# Fitting a nanobody to a helical face of HPr

The site on this HPr family phosphocarrier protein, from a Planctomycetota bacterium, poses a problem of mixed chemistry. Hydrophobic side chains lie exposed on its helices, bordered by polar loops and charged groups. A binder has to cover the greasy surface without stranding the polar atoms around it.

Target sequence: MSEEVQAEVVLKNKYGLHARPATLIAQTAKPFRSTISLEKDGTRVDAKSIFGMLTLAAESGSRLIITARGEDASEAVARLSEVIESFDVDD

Starting nanobody (VHH): QVQLVETGGGSVQAGDSLTLSCAASERIENAEVLGWYRQVPGKEREPVAALIIGSGLTNYADSVEGRFTISRDNAKNTMYLRMSSLKPEDTAVYYCAAEYPYSPEKQYLYWGQGTQVTVSS

Folding the sequences together gives this model.
């Protein structure tokens, strides 16, 4: 049975999930072996895909669910949560 | 509003190359991200390639990495997807997309209307 780890984060940056935050998320996710997704309101996208994440159109204040499955899933979720929570409020 | 228009689609055989073009109504050097999606009928669009304007970083779907190359020509205000070693599973409608610096209205991506690529065995 595959191990799945989830966490919920809230986007705090002013302009939401635009190119710069999406790029940082994808760069953070890419080295992990786990499959990693980001979900908003039931719509799930690949966290390693910049353009996939842009289609979420996630605004400031959006609740996002990070889901990872694989051998490094716990570390992946923790690291991505940290990155998303650290976004510059004015970005 | 930004308008994007794809050209260059068509029918080719497996192993062939094809280059798609996407002309933009706004200067593409002012975008943050340029990219391509594709859609097989009855399935969701999947991202294919992205180019980050500031850094030059590229991001490709695993299924096309090594075979497809995104590029741009600022003078012609056009982005490209060069597709080589085409396979039947690359058959799809291809859409170009771009993100420009956003406004308070939260518009992140602009899309073209698509161009058909068909790859026969």
């Amino acid at each position: 049975m595959s191990e799945e780890v989830q966490a919920e984060v809230v986007l705090k940056n002013k302009y939401g999930l635009h190119a710069r935050p999406a790029t940082l998320i994808a760069q953070t996710a890419k080295p992990f072996r786990s499959t990693i997704s980001l979900e908003k309101d039931g719509t799930r996208v690949d966290a390693k895909s910049i353009f996939g994440m842009l289609t979420l159109a996630a605004e400031s204040g959006s609740r996002l669910i990070i889901t990872a499955r694989g051998e490094d899933a716990s570390e992946a979720v923790a690291r991505l949560s940290e990155v998303i929570e650290s976004f510059d409020v004015d970005d | 509003q930004v308008q994007l228009v794809e050209t260059g689609g068509g029918s080719v055989q497996a192993g062939d190359s094809l280059t798609l073009s996407c002309a933009a109504s706004e200067r593409i050097e002012n975008a943050e991200v340029l990219g391509w999606y594709r859609q097989v009928p009855g399935k969701e669009r999947e991202p294919v390639a992205a180019l980050i304007i500031g850094s030059g970083l590229t991001n490709y779907a695993d299924s096309v990495e090594g075979r497809f190359t995104i590029s741009r020509d600022n003078a012609k205000n056009t982005m490209y997807l060069r597709m080589s070693s085409l396979k039947p599973e690359d058959t799809a409608v291809y859409y170009c997309a771009a993100e420009y610096p956003y406004s308070p209205e939260k518009q992140y991506l602009y899309w073209g209307q698509g161009t058909q690529v068909t790859v026969s065995s």

Residues are numbered sequentially along each chain, not by an antibody scheme. Nothing here has been assayed: all structures and all effects on binding are model predictions.

At the start, the binder's Val33, Tyr37, Pro47, Ala50, Ala97 and Leu109 surround target Phe51. Binder Ile52 and Asn59 meet target Ile50, and Tyr37 and Asn59 hydrogen-bond to the target's backbone. Every mutation is made in the binder, on the best design so far.

## CDR2 and the helical face

If p.Ile52Phe + p.Tyr102Leu is tested, it should come out behind the starting design in predicted binding. Ile52 in CDR2 rests against target Ile50, while Tyr102 in CDR3 has no lasting contact. The variant yields no reliable bound arrangement, so crowding by the phenyl ring is only a guess.

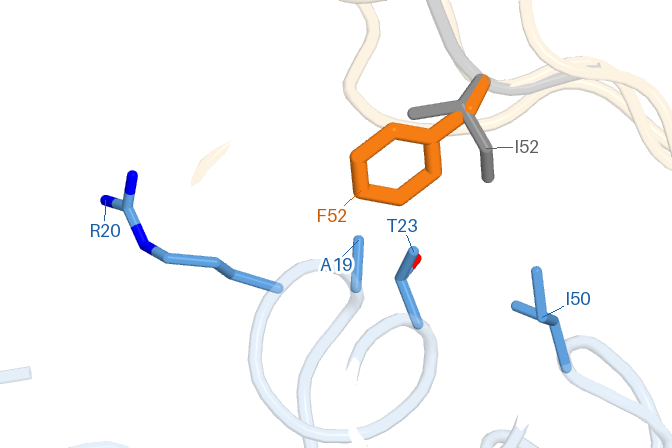
Overlay of p.Ile52Phe on the earlier pose near target Ala19, Arg20, Thr23 and Ile50, with the old side chain gray, the new one orange and target residues blue. Only one of the repeated predictions is pictured each time, with dashes for its possible hydrogen bonds; a bond that most other predictions lack is treated as absent in the text.

For the p.Gly35Trp + p.Ile52Ser variant, predicted affinity declines, and no trustworthy complex emerges. Gly35 in CDR1 only grazes target Phe51. An indole may not fit there, and serine offers target Ile50 little hydrophobic surface; either could be responsible.

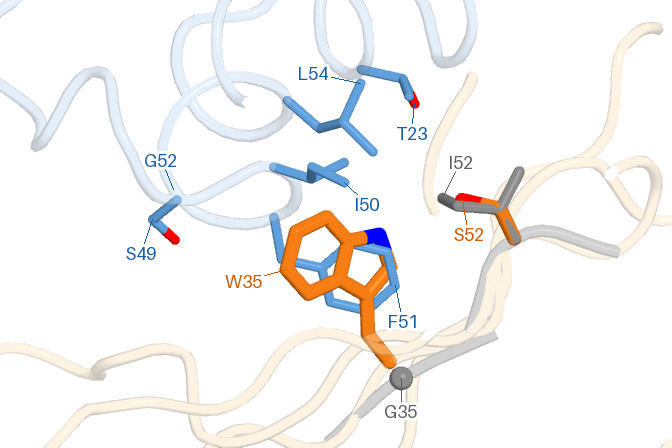
Overlay of p.Gly35Trp + p.Ile52Ser on the earlier pose, near target Ile50, Phe51 and Leu54.

Under p.Leu57Ile + p.Gln107Arg, modelled binding is far better. Position 57 in CDR2 moves from target Gln27 to Thr23, and Arg107 in CDR3 lies against target His18, where glutamine had no steady partner. Binder Glu65 gains a salt bridge to target Lys30, while binder Glu99 loses its hydrogen bond to the Ala19 backbone. Arginine's reach and isoleucine's branching may both help. Both mutations are carried forward.

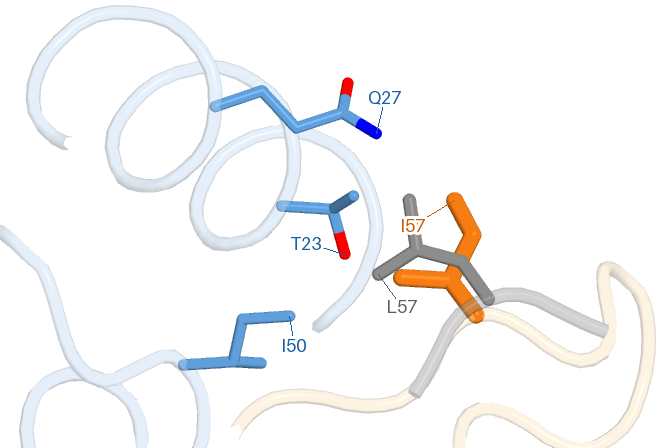
Close-up of p.Leu57Ile with target Thr23, Gln27 and Ile50.

## CDR3 and the surroundings of target Phe51

Engineered into the best design so far, p.Leu109Ile greatly tightens predicted binding. Leucine at this CDR3 position touches only target Phe51, whereas isoleucine also reaches Leu54 and Thr55. The two are isomers, so the gain probably comes from shape, with the branch nearer the backbone fitting this patch more fully. Ile109 is kept.

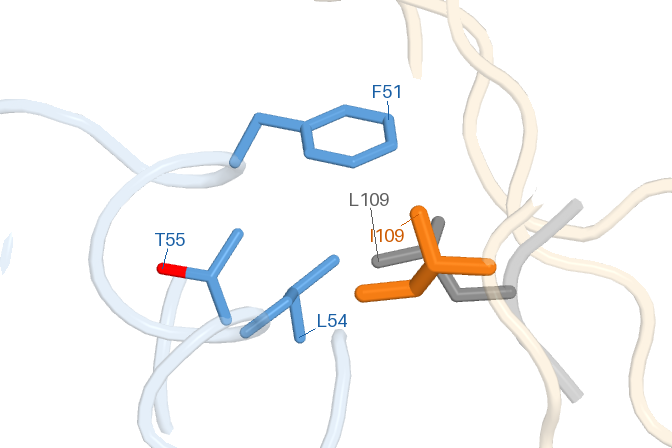
Close-up of p.Leu109Ile with target Phe51, Leu54 and Thr55.

If p.Pro104Gly + p.Ile109Val goes ahead, the best design so far is expected to remain much the better binder. Valine, one carbon shorter, keeps target Phe51 but loses Leu54 and Thr55. Glycine nearly gives up proline's contact with target Tyr15 and may loosen CDR3. New contacts from binder Val33 to target Ala19 and binder Glu105 to target Lys14 do not compensate.

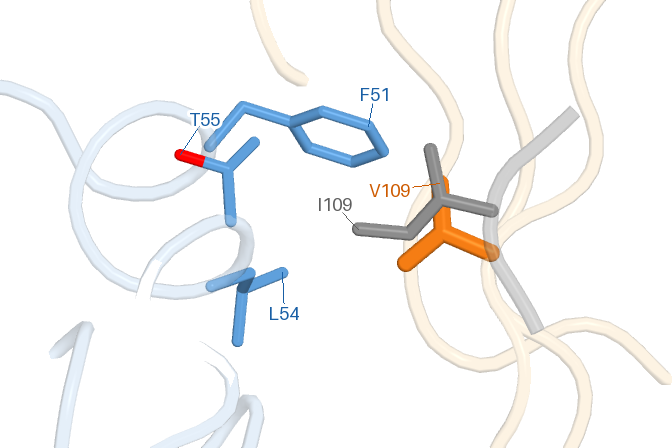
Close-up of p.Ile109Val with target Phe51, Leu54 and Thr55.

If p.Gly35Leu + p.Arg107Ser is tested, it should come out far behind the best design so far in modelled binding. The variant cannot be placed reliably. Leucine adds bulk beside target Phe51, and serine is probably too short to replace arginine against target His18.

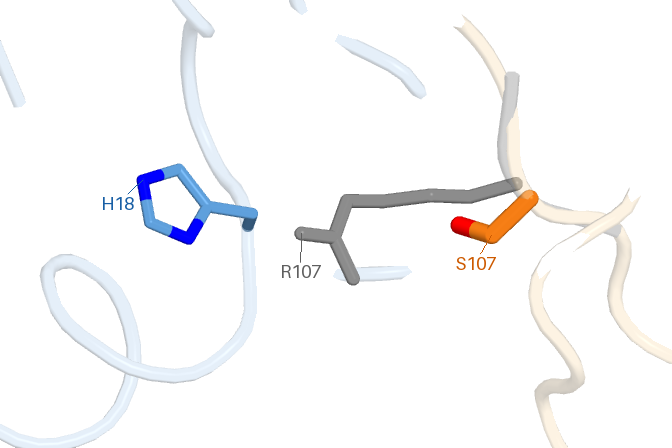
Overlay of p.Arg107Ser on the earlier pose, beside target His18.

For the p.Leu34Ile + p.Pro104Ser variant, computed affinity falls. Position 34 in CDR1 stays marginal to target Phe51, and serine still touches target Tyr15. Binder Val33 gains target Ala19, while binder Pro47 loses target Ser49. These small shifts explain little, though proline's rigidity may matter.

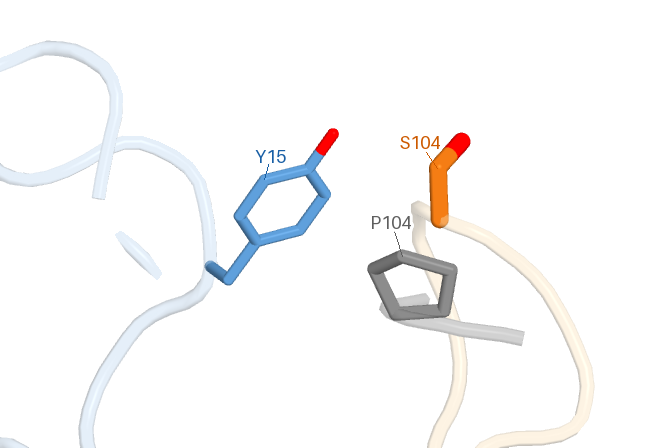
Close-up of p.Pro104Ser with target Tyr15.

Under p.Ile52Val + p.Ala97Gln, predicted binding is far worse, with no dependable complex. Valine shortens the side chain facing target Ile50. Glutamine puts a longer, polar group where Ala97 in CDR3 meets target Phe51, plausibly the more disruptive change.

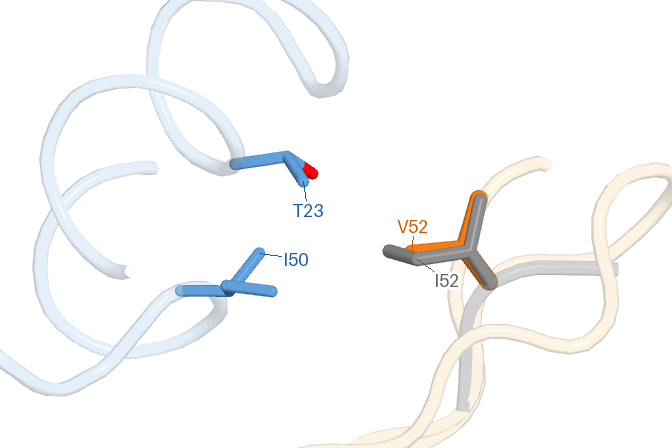
Overlay of p.Ile52Val on the earlier pose, near target Thr23 and Ile50.

Engineered into the best design so far, p.Gly35Tyr sharply loosens modelled binding and leaves no credible pose. This step isolates position 35. Although glycine scarcely contacts target Phe51, its lack of a side chain may leave the room that the ring needs.

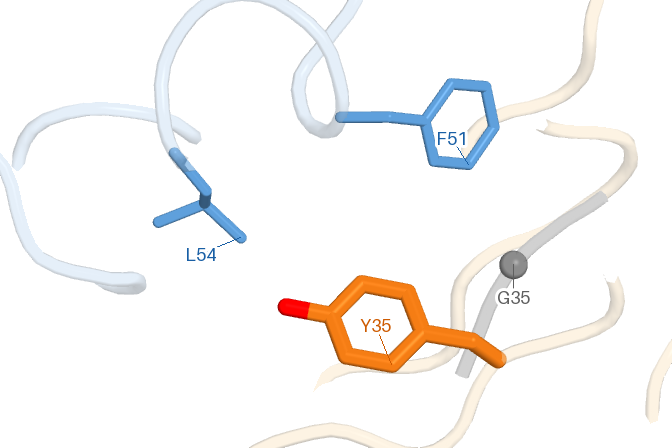
Overlay of p.Gly35Tyr on the earlier pose, near target Phe51 and Leu54.

If p.Gly35Lys + p.Ile109Val goes ahead, the best design so far is predicted to stay far stronger. The variant finds no settled position. Lysine would bring bulk and charge beside target Phe51, while valine again trims the side chain spanning Phe51, Leu54 and Thr55.

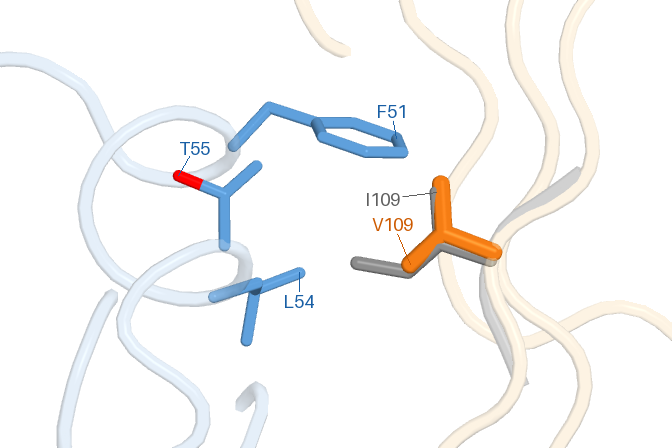
Overlay of p.Ile109Val on the earlier pose, near target Phe51, Leu54 and Thr55.

## The target backbone around Lys48 and Ile50

If p.Asn59Val + p.Glu105Gln is tested, it should trail the best design so far by a wide margin in predicted binding. No convincing complex forms. Asn59 in CDR2 hydrogen-bonds to the backbone of target Lys48 and Ile50, which a valine side chain cannot do. Neutralizing Glu105, which touches target Tyr15, may also contribute.

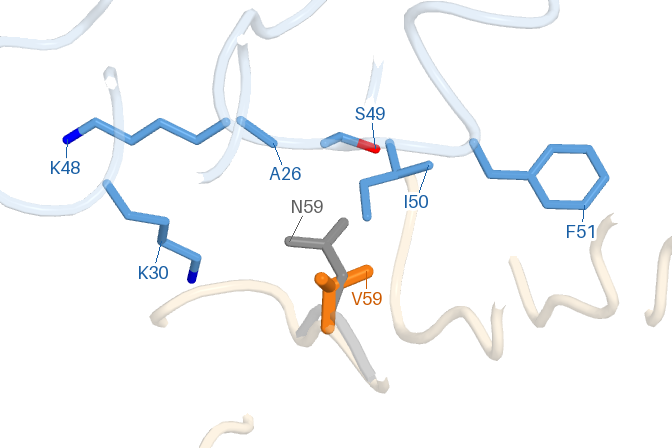
Overlay of p.Asn59Val on the earlier pose, near target Lys48, Ser49 and Ile50.

For the p.Ile52Met + p.Asn59Gly variant, computed affinity drops steeply, and the pose is uncertain. Glycine removes the amide that holds the target's backbone, and methionine puts a more flexible chain against target Ile50. The two effects cannot be separated.

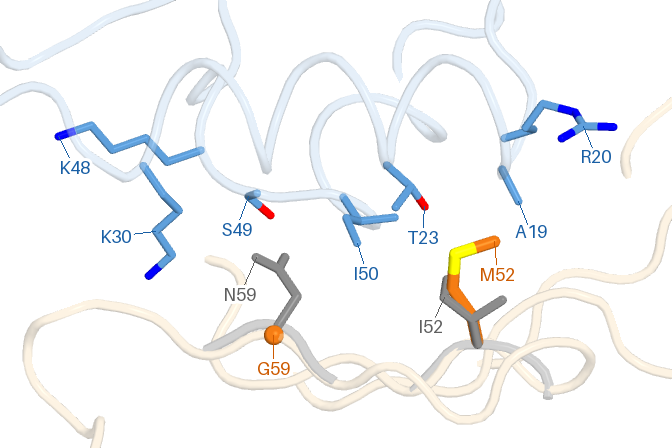
Overlay of p.Ile52Met + p.Asn59Gly on the earlier pose, near target Thr23, Lys48 and Ile50.

## CDR1, the Tyr15 loop and neighboring contacts

Under p.Val33Ala + p.Pro101Val, predicted binding is better. Alanine in CDR1 keeps target Phe51 but releases Leu54, and Val101 in CDR3 meets target Tyr15, where proline had no stable contact. Binder Glu32 gains hydrogen bonds to target His18 and the Ala19 backbone, and binder Glu99 replaces Arg107 against His18. The loops may be settling more favorably, though neither mutation can take sole credit. Both are carried forward.

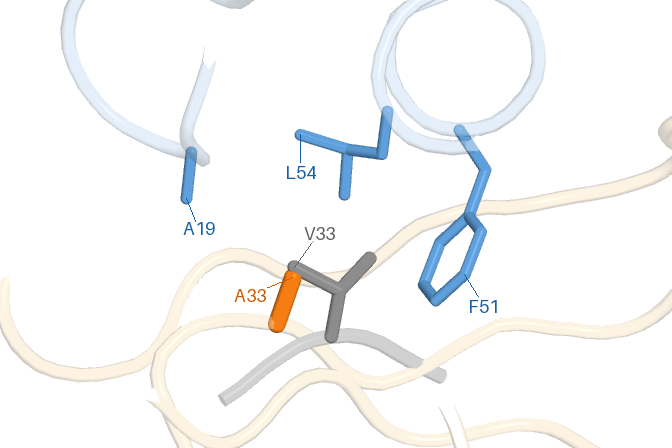
Close-up of p.Val33Ala with target Ala19, Phe51 and Leu54.

Engineered into the best design so far, p.Ala33Ile + p.Gly35Val greatly weakens modelled binding. Hydrophobic contact grows: Ile33 adds target Ala19 and Leu54, and Val35 presses against Phe51. However, binder Tyr37 loses its hydrogen bonds to the backbone of target Phe51 and Gly52, and binder Asn59 loses its bond to Lys48. The extra bulk seems to prop the surfaces apart.

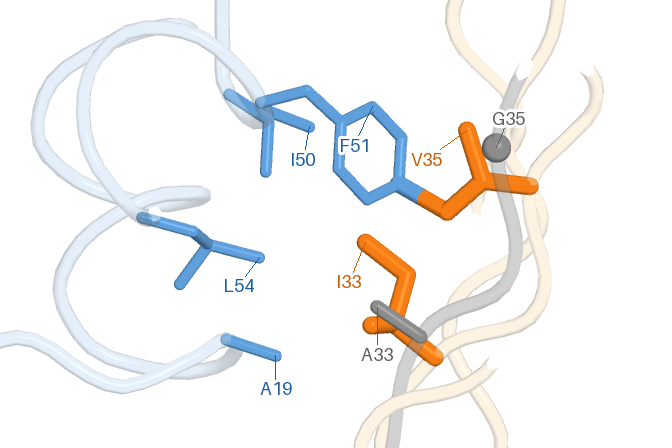
Close-up of p.Ala33Ile + p.Gly35Val with target Ala19, Phe51 and Leu54.

If p.Asn59Arg + p.Ser103Glu goes ahead, the best design so far is expected to bind far more strongly than the variant, whose pose is unresolved. Arginine can donate hydrogen bonds but is probably too long to replace asparagine. Glutamate adds charge at a CDR3 position that only skims target Tyr15.

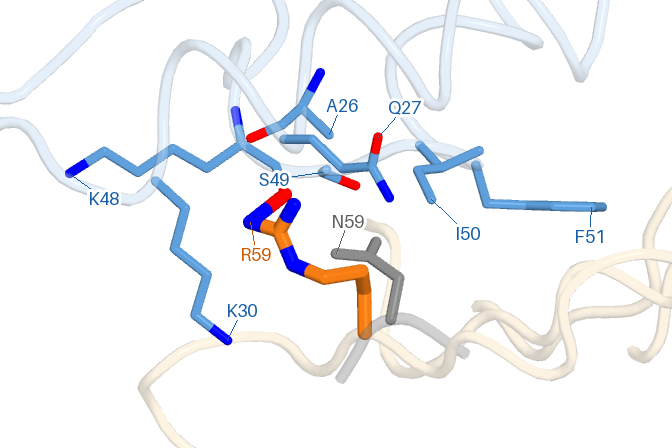
Close-up of p.Asn59Arg with target Lys30, Lys48 and Ile50.

If p.Val101Pro + p.Pro104Leu is tested, it should come out behind the best design so far in predicted binding. Restoring Pro101 forfeits its position's contact with target Tyr15, and Leu104 only brushes Tyr15, where proline engages both it and Lys14. Binder Tyr37 loses its bond to the target Phe51 backbone, and binder Glu99 loses target His18 and its Ala19 backbone bond. This suggests that the shape of CDR3 supports contacts well beyond the mutated positions.

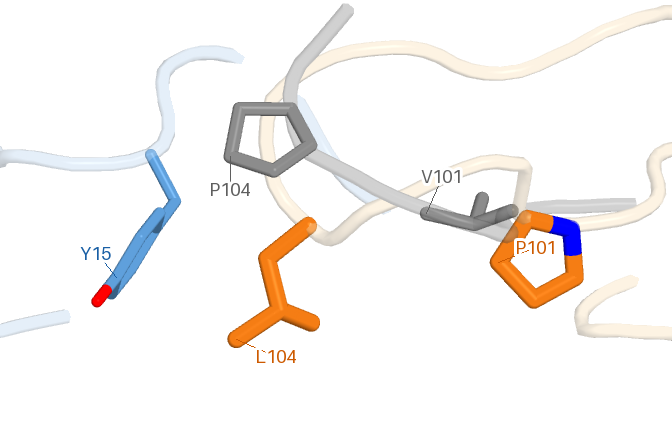
Close-up of p.Val101Pro + p.Pro104Leu by target Tyr15, with the old binder laid onto the new pose.

For the p.Ile52Val + p.Ala98Glu variant, predicted affinity holds about steady. Valine still meets target Ile50, and position 98 in CDR3 remains peripheral to Phe51. This points to Gln97 as the likelier problem in the earlier Val52 variant, although the background differs. Neither mutation is adopted.

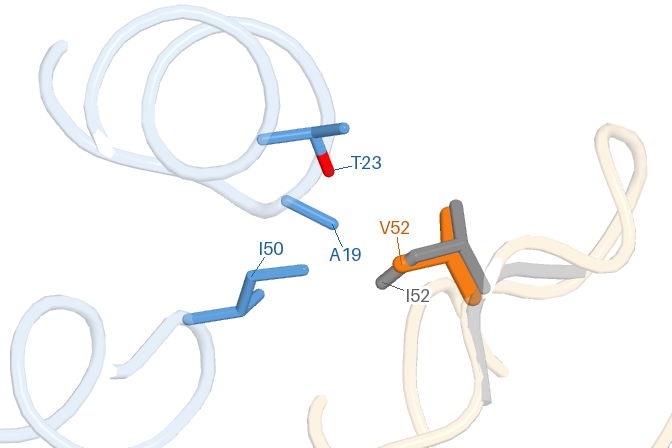
Close-up of p.Ile52Val with target Ala19, Thr23 and Ile50.

Under p.Leu34Tyr + p.Val101Thr, modelled binding is worse. Position 34 still hardly reaches target Phe51, and threonine, a polar counterpart of valine, keeps target Tyr15. Yet binder Glu32 loses its bonds to target His18 and Ala19, and binder Glu99 loses His18. Either mutation could be shifting the loops.

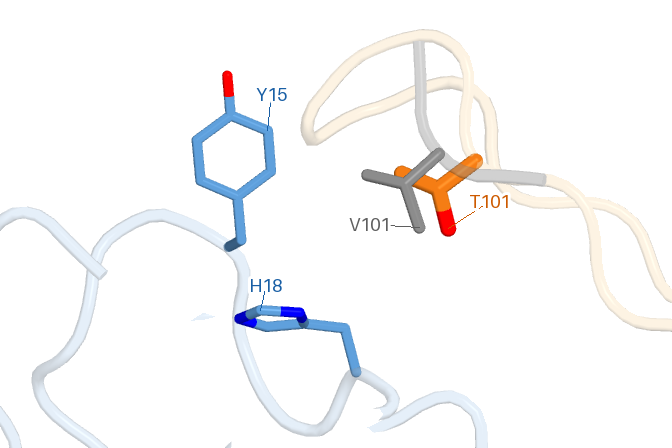
Close-up of p.Val101Thr with target Tyr15 and His18.

Engineered into the best design so far, p.Glu32Lys + p.Asn59Trp severely loosens predicted binding, and no reliable pose remains. Lysine reverses the charge and cannot accept glutamate's hydrogen bonds from target His18 and Ala19. Tryptophan is unlikely to reproduce asparagine's bonds to target Lys48 and Ile50.

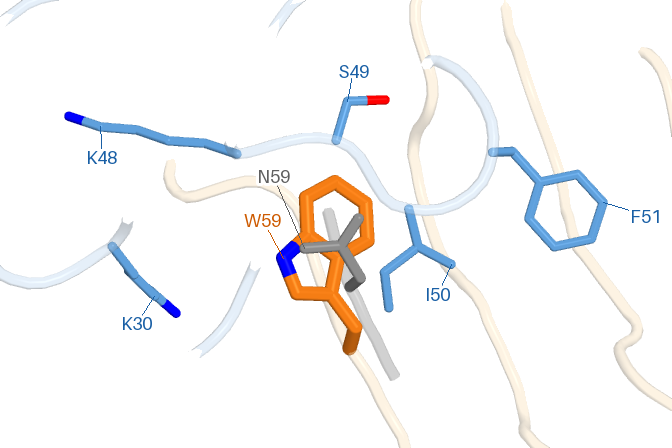
Close-up of p.Asn59Trp with target Lys48, Ile50 and Phe51.

## What this target wants

The best design overall carries p.Val33Ala + p.Leu57Ile + p.Pro101Val + p.Gln107Arg + p.Leu109Ile. It is predicted to bind far better than the start, with a well-defined modelled interface.

Final sequence: QVQLVETGGGSVQAGDSLTLSCAASERIENAEALGWYRQVPGKEREPVAALIIGSGITNYADSVEGRFTISRDNAKNTMYLRMSSLKPEDTAVYYCAAEYVYSPEKRYIYWGQGTQVTVSS

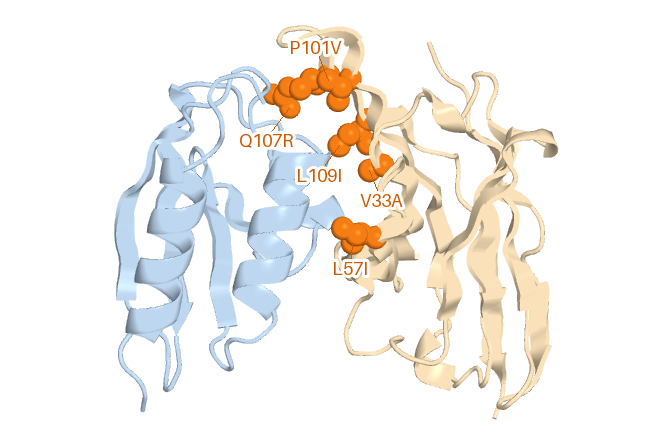
The final complex, with the target pale blue, the binder pale orange and side chains that differ from the start as orange spheres.

The predictions favor a close fit around target Phe51, with small binder residues at Ala33, Gly35, Ala50 and Ala97, and Ile109 extending to target Leu54 and Thr55. Branched aliphatic side chains suit binder position 52, against target Ile50, and position 57, against Thr23.

They also favor polar groups that reach the target's backbone: binder Tyr37 to Phe51 and Gly52, Asn59 to Lys48 and Ile50, and Glu32 and Glu99 to Ala19 beside His18. At the edges, binder Val101 and Pro104 cover target Tyr15, Arg107 bonds to the backbone of target Tyr15 and Ala58, and binder Asp62 forms a salt bridge with target Lys30.

The predictions weigh against adding a side chain at binder position 35, replacing Asn59 or Pro104, and shortening Ile109, although of these only position 35 is changed alone. Extra hydrophobic contact appears to be a poor trade when it costs hydrogen bonds to the target's backbone.